Q: The target is a cyclic nucleotide-binding protein from Hyphomicrobiales: MLLKSEMDLLKSVPIFSGIEPSRLKLIAYTAEAVAYRPGQAICQRGQMGDAAFVLMEGEADVSIATSAGDYVVATLKRGDVVGEISILCDTPRTATVTARGSVTALRVRKDSFLQLLKQFPEISAQVMRGLAERLSRTNDELARARSAGPGAPGLQN

The starting minibinder is: SDDDEEIIELIVALMRLLLAEGDSEELIRSVKRILKRVFKRLEKRAREVGASRRLRERIRRFLRALDEATTLREIKRALANFLF

The predicted pose of the binder on its target:
């Protein structure tokens, strides 16, 4: 992949949109673009994580295992950060993330991710806002659970 | 608005919790206060809308773990367990 195409991809993602091109190029150099085929796991539940991911293209499903089978609880899209909880909280992966179709993700190793958060306040703010919204998004989950009835997807584990 | 102020306060608390090294009693108390406020509000809404028993129990487990936590590591574990 040409660095110019990586730069164009990074510019199109909101978390990176406010970063000057010279600094953005440094981010592209320190991270790795990874392609996933449909059905490939980006993260597997129960494994210790050594990287976080930023979805650059495509969509991915977040699923949990239940006694009734695997259950998709969210769909991730371009700009979403995944795998950050296990790195930030030092816990195993808490859900499986599977490419729905073709996915390109920016893989950032743990130490680089922590450094990125320290060096770029706008990135750390966006990551923490995402977490805060997931914590408060339980309001939306409560609404969906009530209207969807038994067996609805969500955080019923 | 109050919701906006709470989200901003939560963002700051998460930054302090997740990017800090070492344990400060003041930091732990501050983070616990904010998280407790958010989750008690969530518990109240869960009761009002008749959310599933599983979700309500998950919220209660988090609040108990938070009350018992004495280190940032314990708070981090409680947070991760709730999110999944």
């Amino acid at each position: 992949m040409l660095l110019k195409s990586e730069m164009d991809l990074l510019k199109s993602v909101p978390i990176f949109s406010g970063i000057e091109p010279s600094r953005l190029k440094l981010i592209a150099y320190t991270a790795e673009a990874v392609a996933y085929r449909p059905g490939q796991a980006i993260c597997q539940r129960g494994q210790m994580g050594d990287a976080a991911f930023v979805l650059m293209e495509g969509e991915a499903d977040v699923s949990i295992a239940t006694s009734a089978g695997d259950y998709v609880v969210a769909t991730l899209k371009r700009g979403d950060v995944v795998g950050e909880i296990s790195i930030l909280c030092d816990t195993p992966r808490t859900a499986t993330v599977t490419a729905r179709g073709s996915v390109t993700a920016l893989r950032v190793r743990k130490d680089s991710f922590l450094q990125l958060l320290k060096q770029f306040p706008e990135i750390s703010a966006q990551v923490m806002r995402g977490l805060a919204e997931r914590l408060s998004r339980t309001n939306d989950e409560l609404a969906r659970a009530r209207s969807a009835g038994p067996g609805a997807p969500g955080l019923q584990n | 608005s109050d919701d906006d102020e709470e989200i901003i306060e939560l963002i700051v608390a998460l930054m302090r919790l997740l990017l800090a090294e070492g344990d400060s009693e003041e930091l732990i108390r501050s983070v616990k206060r904010i998280l407790k406020r958010v989750f008690k509000r969530l518990e109240k809404r869960a009761r009002e809308v008749g959310a599933s028993r599983r979700l309500r129990e998950r919220i209660r487990r988090f609040l108990r773990a938070l009350d018992e936590a004495t280190t940032l590591r314990e708070i981090k574990r409680a947070l991760a367990n709730f999110l999944f």

A: All structures and effects described here are computed predictions, judged at the interface, rather than measurements.

Q: What happens with I to R at position 8 and F to Y at position 84 of the binder?

A: Computed binding goes up sharply, and this mutant becomes the working design. Position 8, in helix 1, has no steady target contact either way. The terminal aromatic ring moves from the target's T94 and A95 to I64. That may explain the gain, though the two substitutions are not separated.

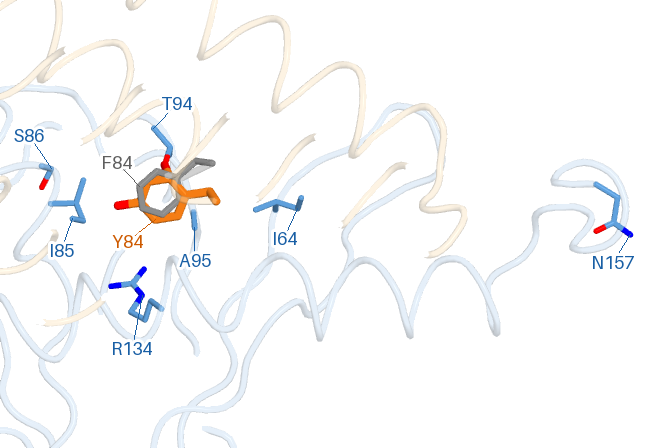
F to Y at position 84 near target I64, T94 and A95, with the old side chain gray, the new one orange and target residues blue. Here and below, any dashes link polar atoms that lie close in one sampled model; the text counts only contacts that most of the models share.

Q: And L to N at position 14 with R to Q at position 45?

A: The pair is expected to hurt badly, and no reliable bound arrangement emerges. Binder L14 normally rests on target M128, L131 and A132, while R45 in helix 2 only grazes target N139. A polar amide on that hydrophobic patch is the likelier problem.

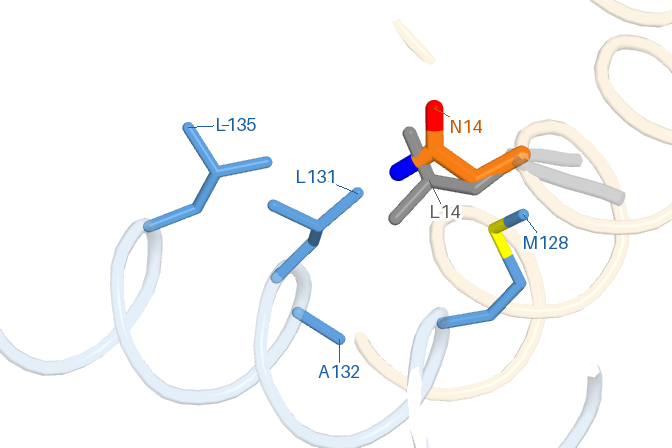
L to N at position 14, overlaid on the earlier pose, beside target M128, L131 and A132.

Q: What about I to S at position 11 and K to I at position 76?

A: Computed binding goes down. The small serine keeps target R129 but loses M128, while I76 in helix 4 keeps target C89 and adds L131. The binder shifts, and its L10 and L14 lose some packing, suggesting that helix 1 sits less snugly.

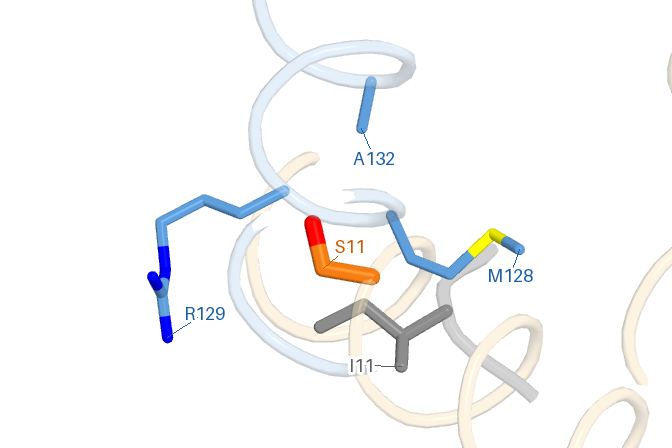
I to S at position 11, beside target M128 and R129.

Q: How about I to Y at position 11 with M to W at position 15?

A: These are expected to hurt greatly. Y11 adds target A125, but W15 gives up target S124 and A125, keeping only M128. Binder L14 also loses M128. Two bulky rings may fit poorly between the facing helices.

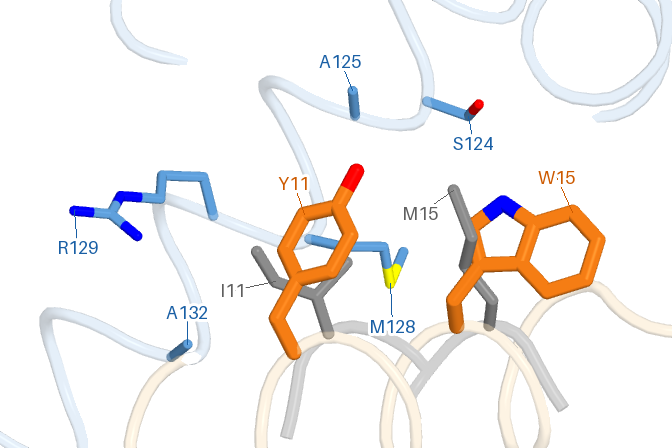
I to Y at position 11 and M to W at position 15, near target S124, A125, M128 and R129.

Q: And I to T at position 11 with Y to A at position 84?

A: This mutant is expected to hurt binding. T11 still touches target M128 and R129, A84 trades target I64 for T94, and binder R73 loses its salt bridge to target D90. Both substitutions remove nonpolar surface, so either could be responsible.

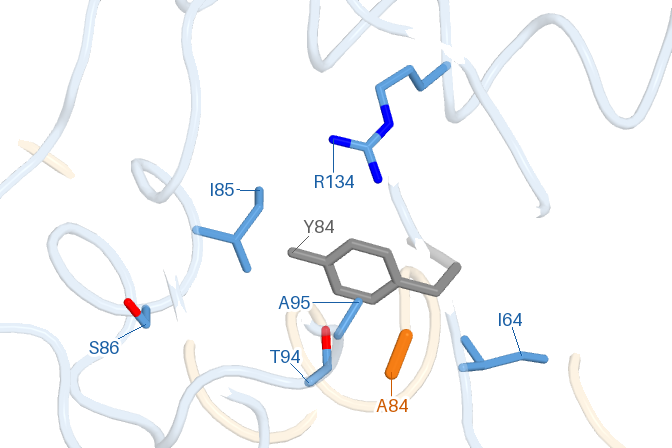
Y to A at position 84, near target I64 and T94.

Q: What does F to Y at position 82 do?

A: Computed binding goes up, and Y82 joins the working design. This helix 4 ring stays on target L135, and its new hydroxyl hydrogen-bonds to T138. Binder Y84 also gains target V62 and a hydrogen bond to R134. These additions plausibly outweigh losing the salt bridge between binder R73 and target D90.

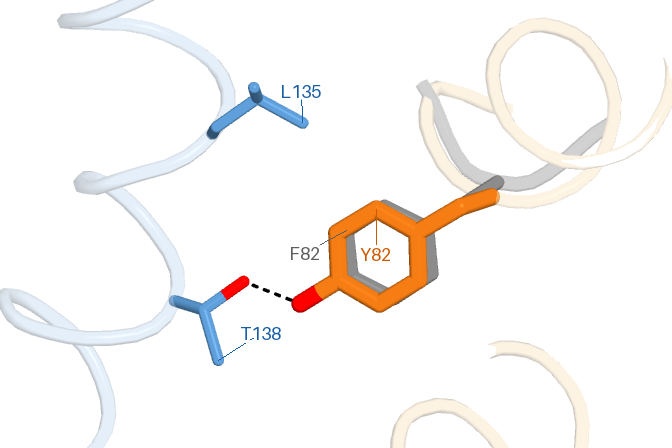
F to Y at position 82, beside target L135 and T138.

Q: What about E to D at position 21 and A to Y at position 80?

A: Computed binding falls steeply. Loop residue 21 keeps its salt bridge to target K118. Position 80 in helix 4 keeps target T91 but swaps C89 for T94, and binder Y84 loses target V62. Tyrosine may be too large for the space alanine occupies.

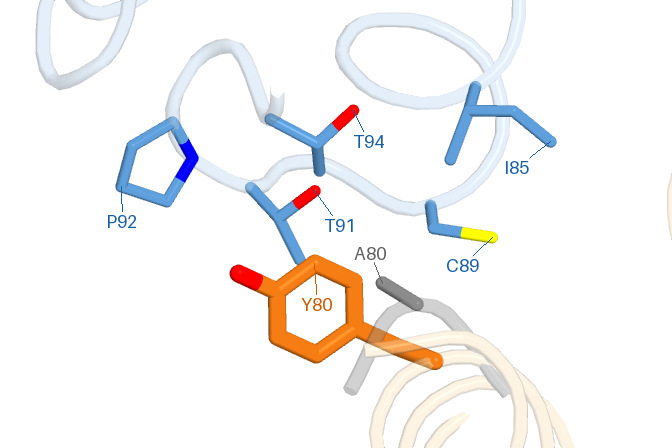
A to Y at position 80, near target C89, T91 and T94.

Q: And K to V at position 76 with Y to F at position 84?

A: They are expected to hurt severely, leaving the binder without a dependable placement. In the working design, K76 touches target C89, while Y84 lies against target V62, V73, T94, A95 and R134. Phenylalanine lacks a hydroxyl for hydrogen bonding to R134, but the starting design docks with F84, so the valine may share the blame.

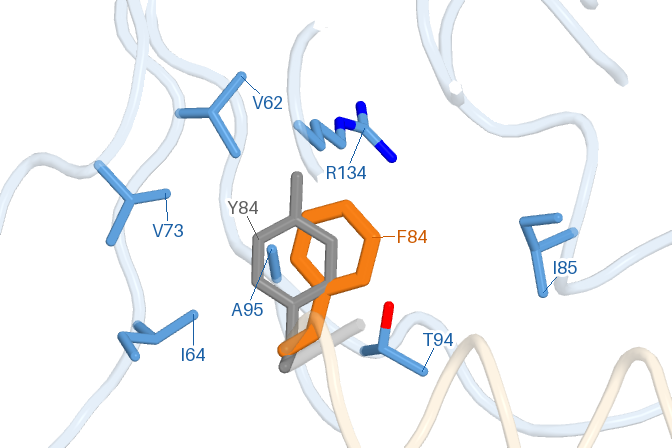
Y to F at position 84, among target V62, V73, T94, A95 and R134.

Q: What follows from L to G at position 18?

A: Computed binding goes far down, and the complex becomes uncertain. L18 in helix 1 contacts target L88 and M128. Glycine removes that hydrophobic side chain and may also loosen the helix.

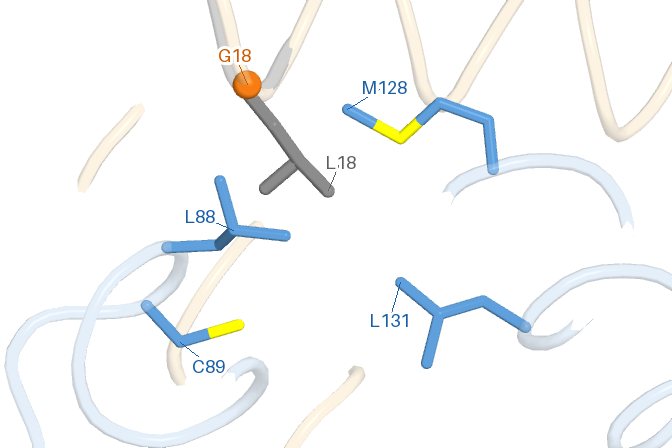
L to G at position 18, beside target L88 and M128.

Q: And L to Y at position 18?

A: That is expected to hurt as well, though less. Tyrosine keeps target L88 and M128 and hydrogen-bonds to the L88 backbone. However, the binder moves: its K76 leaves target C89, and its Y84 loses the hydrogen bond to target R134. Together, the two mutants suggest that this site suits a medium-sized hydrophobic residue.

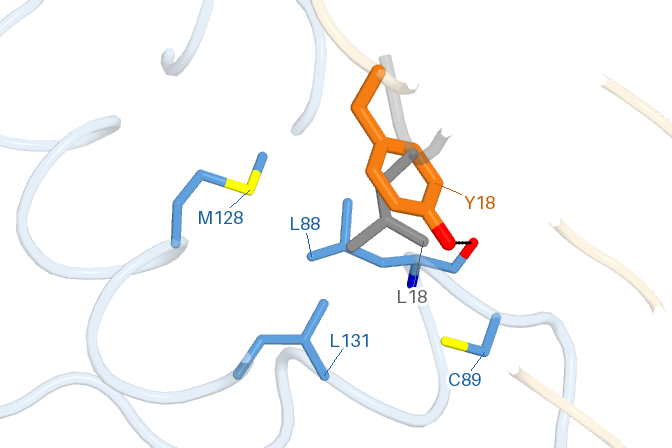
L to Y at position 18, beside target L88, C89 and M128.

Q: What about L to K at position 42 with V to A at position 49?

A: The pair is expected to help, and both helix 2 substitutions enter the working design. L42 only brushes target N139 and L142, whereas lysine reaches the R137 backbone with a hydrogen bond. A49 gives up valine's contacts with target L142 and R146. Binder E6 and L10 gain target S136, while binder Y84 lets go of target R134. The new polar contacts may account for the gain, but neither substitution is tested alone.

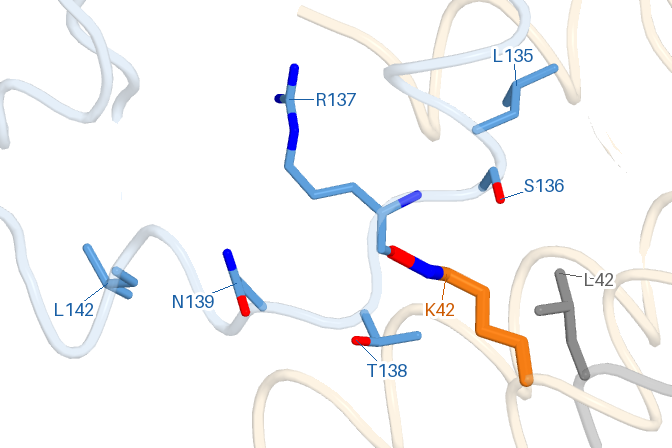
L to K at position 42, near target R137, N139 and L142.

Q: And I to A at position 7 with K to M at position 42?

A: Computed binding goes down. I7 in helix 1 covers target R129, A132 and E133, while alanine scarcely reaches A132. Methionine cannot replace lysine's hydrogen bond to target R137 and only skims L135 and T138. Either loss could matter.

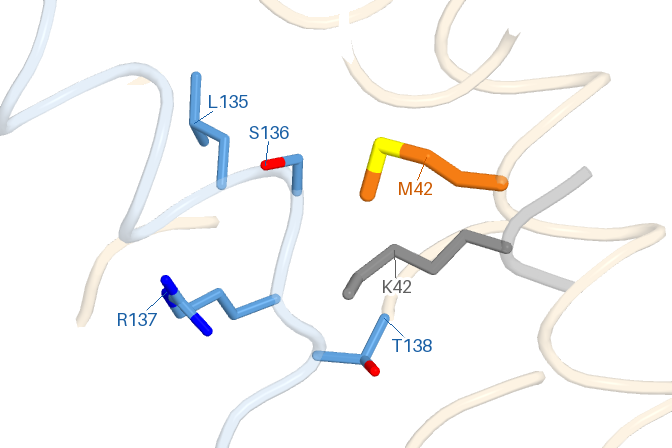
K to M at position 42, near target L135, R137 and T138.

Q: How does L to F at both positions 10 and 79 fare?

A: It is expected to hurt a great deal. F10 keeps target A132 and L135 but loses S136. F79, in helix 4, leaves target L135 and hardly meets C89. Binder E6 and I7 lose contacts too, so the rings may disturb the fit despite new hydrogen bonds from helix 2 to target N139.

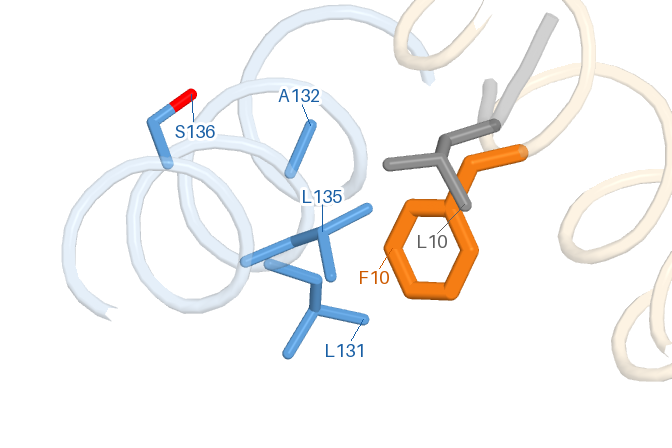
L to F at position 10, beside target A132, L135 and S136.

Q: What about L to M at position 14 with L to R at position 55?

A: Computed binding drops sharply. M14 retains target M128 and L135 but loses L131 and A132, suggesting that leucine's branched shape matters. In helix 3, R55 loses leucine's contact with target D140, which may also contribute.

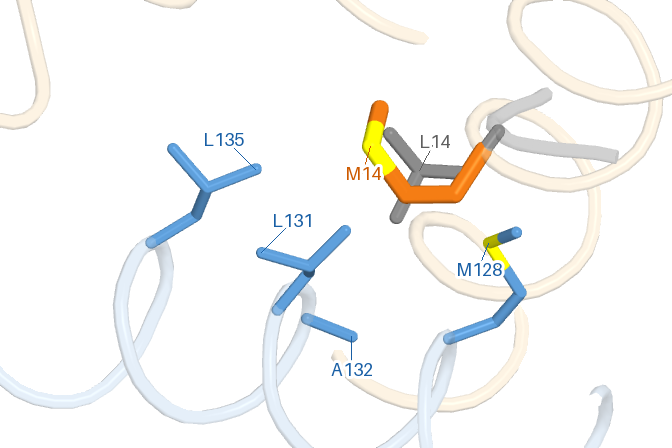
L to M at position 14, among target M128, L131, A132 and L135.

Q: And I to V at position 7 with L to H at position 83?

A: These are expected to hurt heavily. V7 keeps only target E133. H83, in the binder's tail, retains target I85 and R134 but loses L135, and binder K42 loses its hydrogen bond. A shorter side chain and a more polar one probably both weaken the packing.

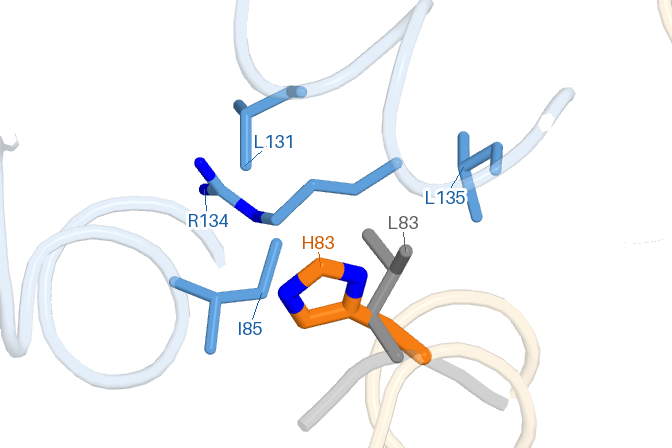
L to H at position 83, near target I85, R134 and L135.

Q: What about L to P at position 14 with E to D at position 21?

A: Computed binding goes far down, with no trustworthy docking. E21 only grazes target K118 in the working design, so proline is the likelier cause. It replaces leucine against target M128, L131, A132 and L135, and tends to break helices.

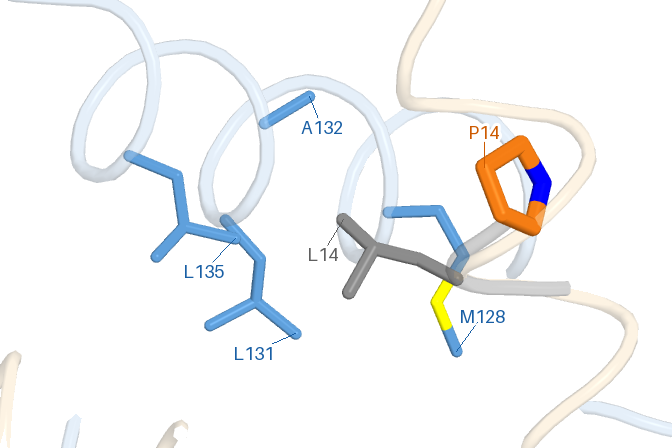
L to P at position 14, beside target M128, L131, A132 and L135.

Q: Which design comes out best overall?

A: It is the working design carrying R8, K42, A49, Y82 and Y84, with computed binding far above the start and a confidently predicted interface: SDDDEEIRELIVALMRLLLAEGDSEELIRSVKRILKRVFKRKEKRAREAGASRRLRERIRRFLRALDEATTLREIKRALANYLY

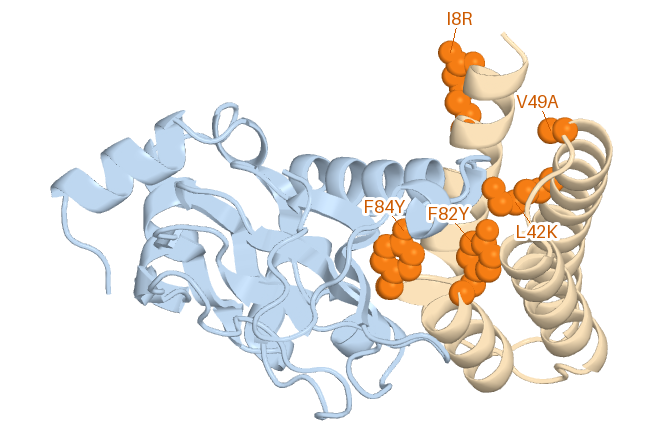
The whole final complex, with the target pale blue, the binder pale orange and side chains that differ from the start as orange spheres.

Q: What does this target want from a binder?

A: The predictions favor a closely fitted hydrophobic face on helix 1. Binder I7, L10, I11, L14, M15 and L18 cover the target helix from S124 to S136, along with L88. At the binder's other end, they favor leucines at 79 and 83 against target L135, and a small residue at 80 beside target C89 and T91.

Around that core, they favor tyrosine at 82 and, on evidence from paired substitutions, tyrosine at 84 near target I64 and V73, plus a lysine at 42 that reaches the target's R137 backbone. They disfavor shrinking the core side chains or making them polar, putting glycine or proline in helix 1, and introducing bulky rings at 10, 11, 15, 18, 79 or 80, although among those ring substitutions only the one at 18 is tested alone.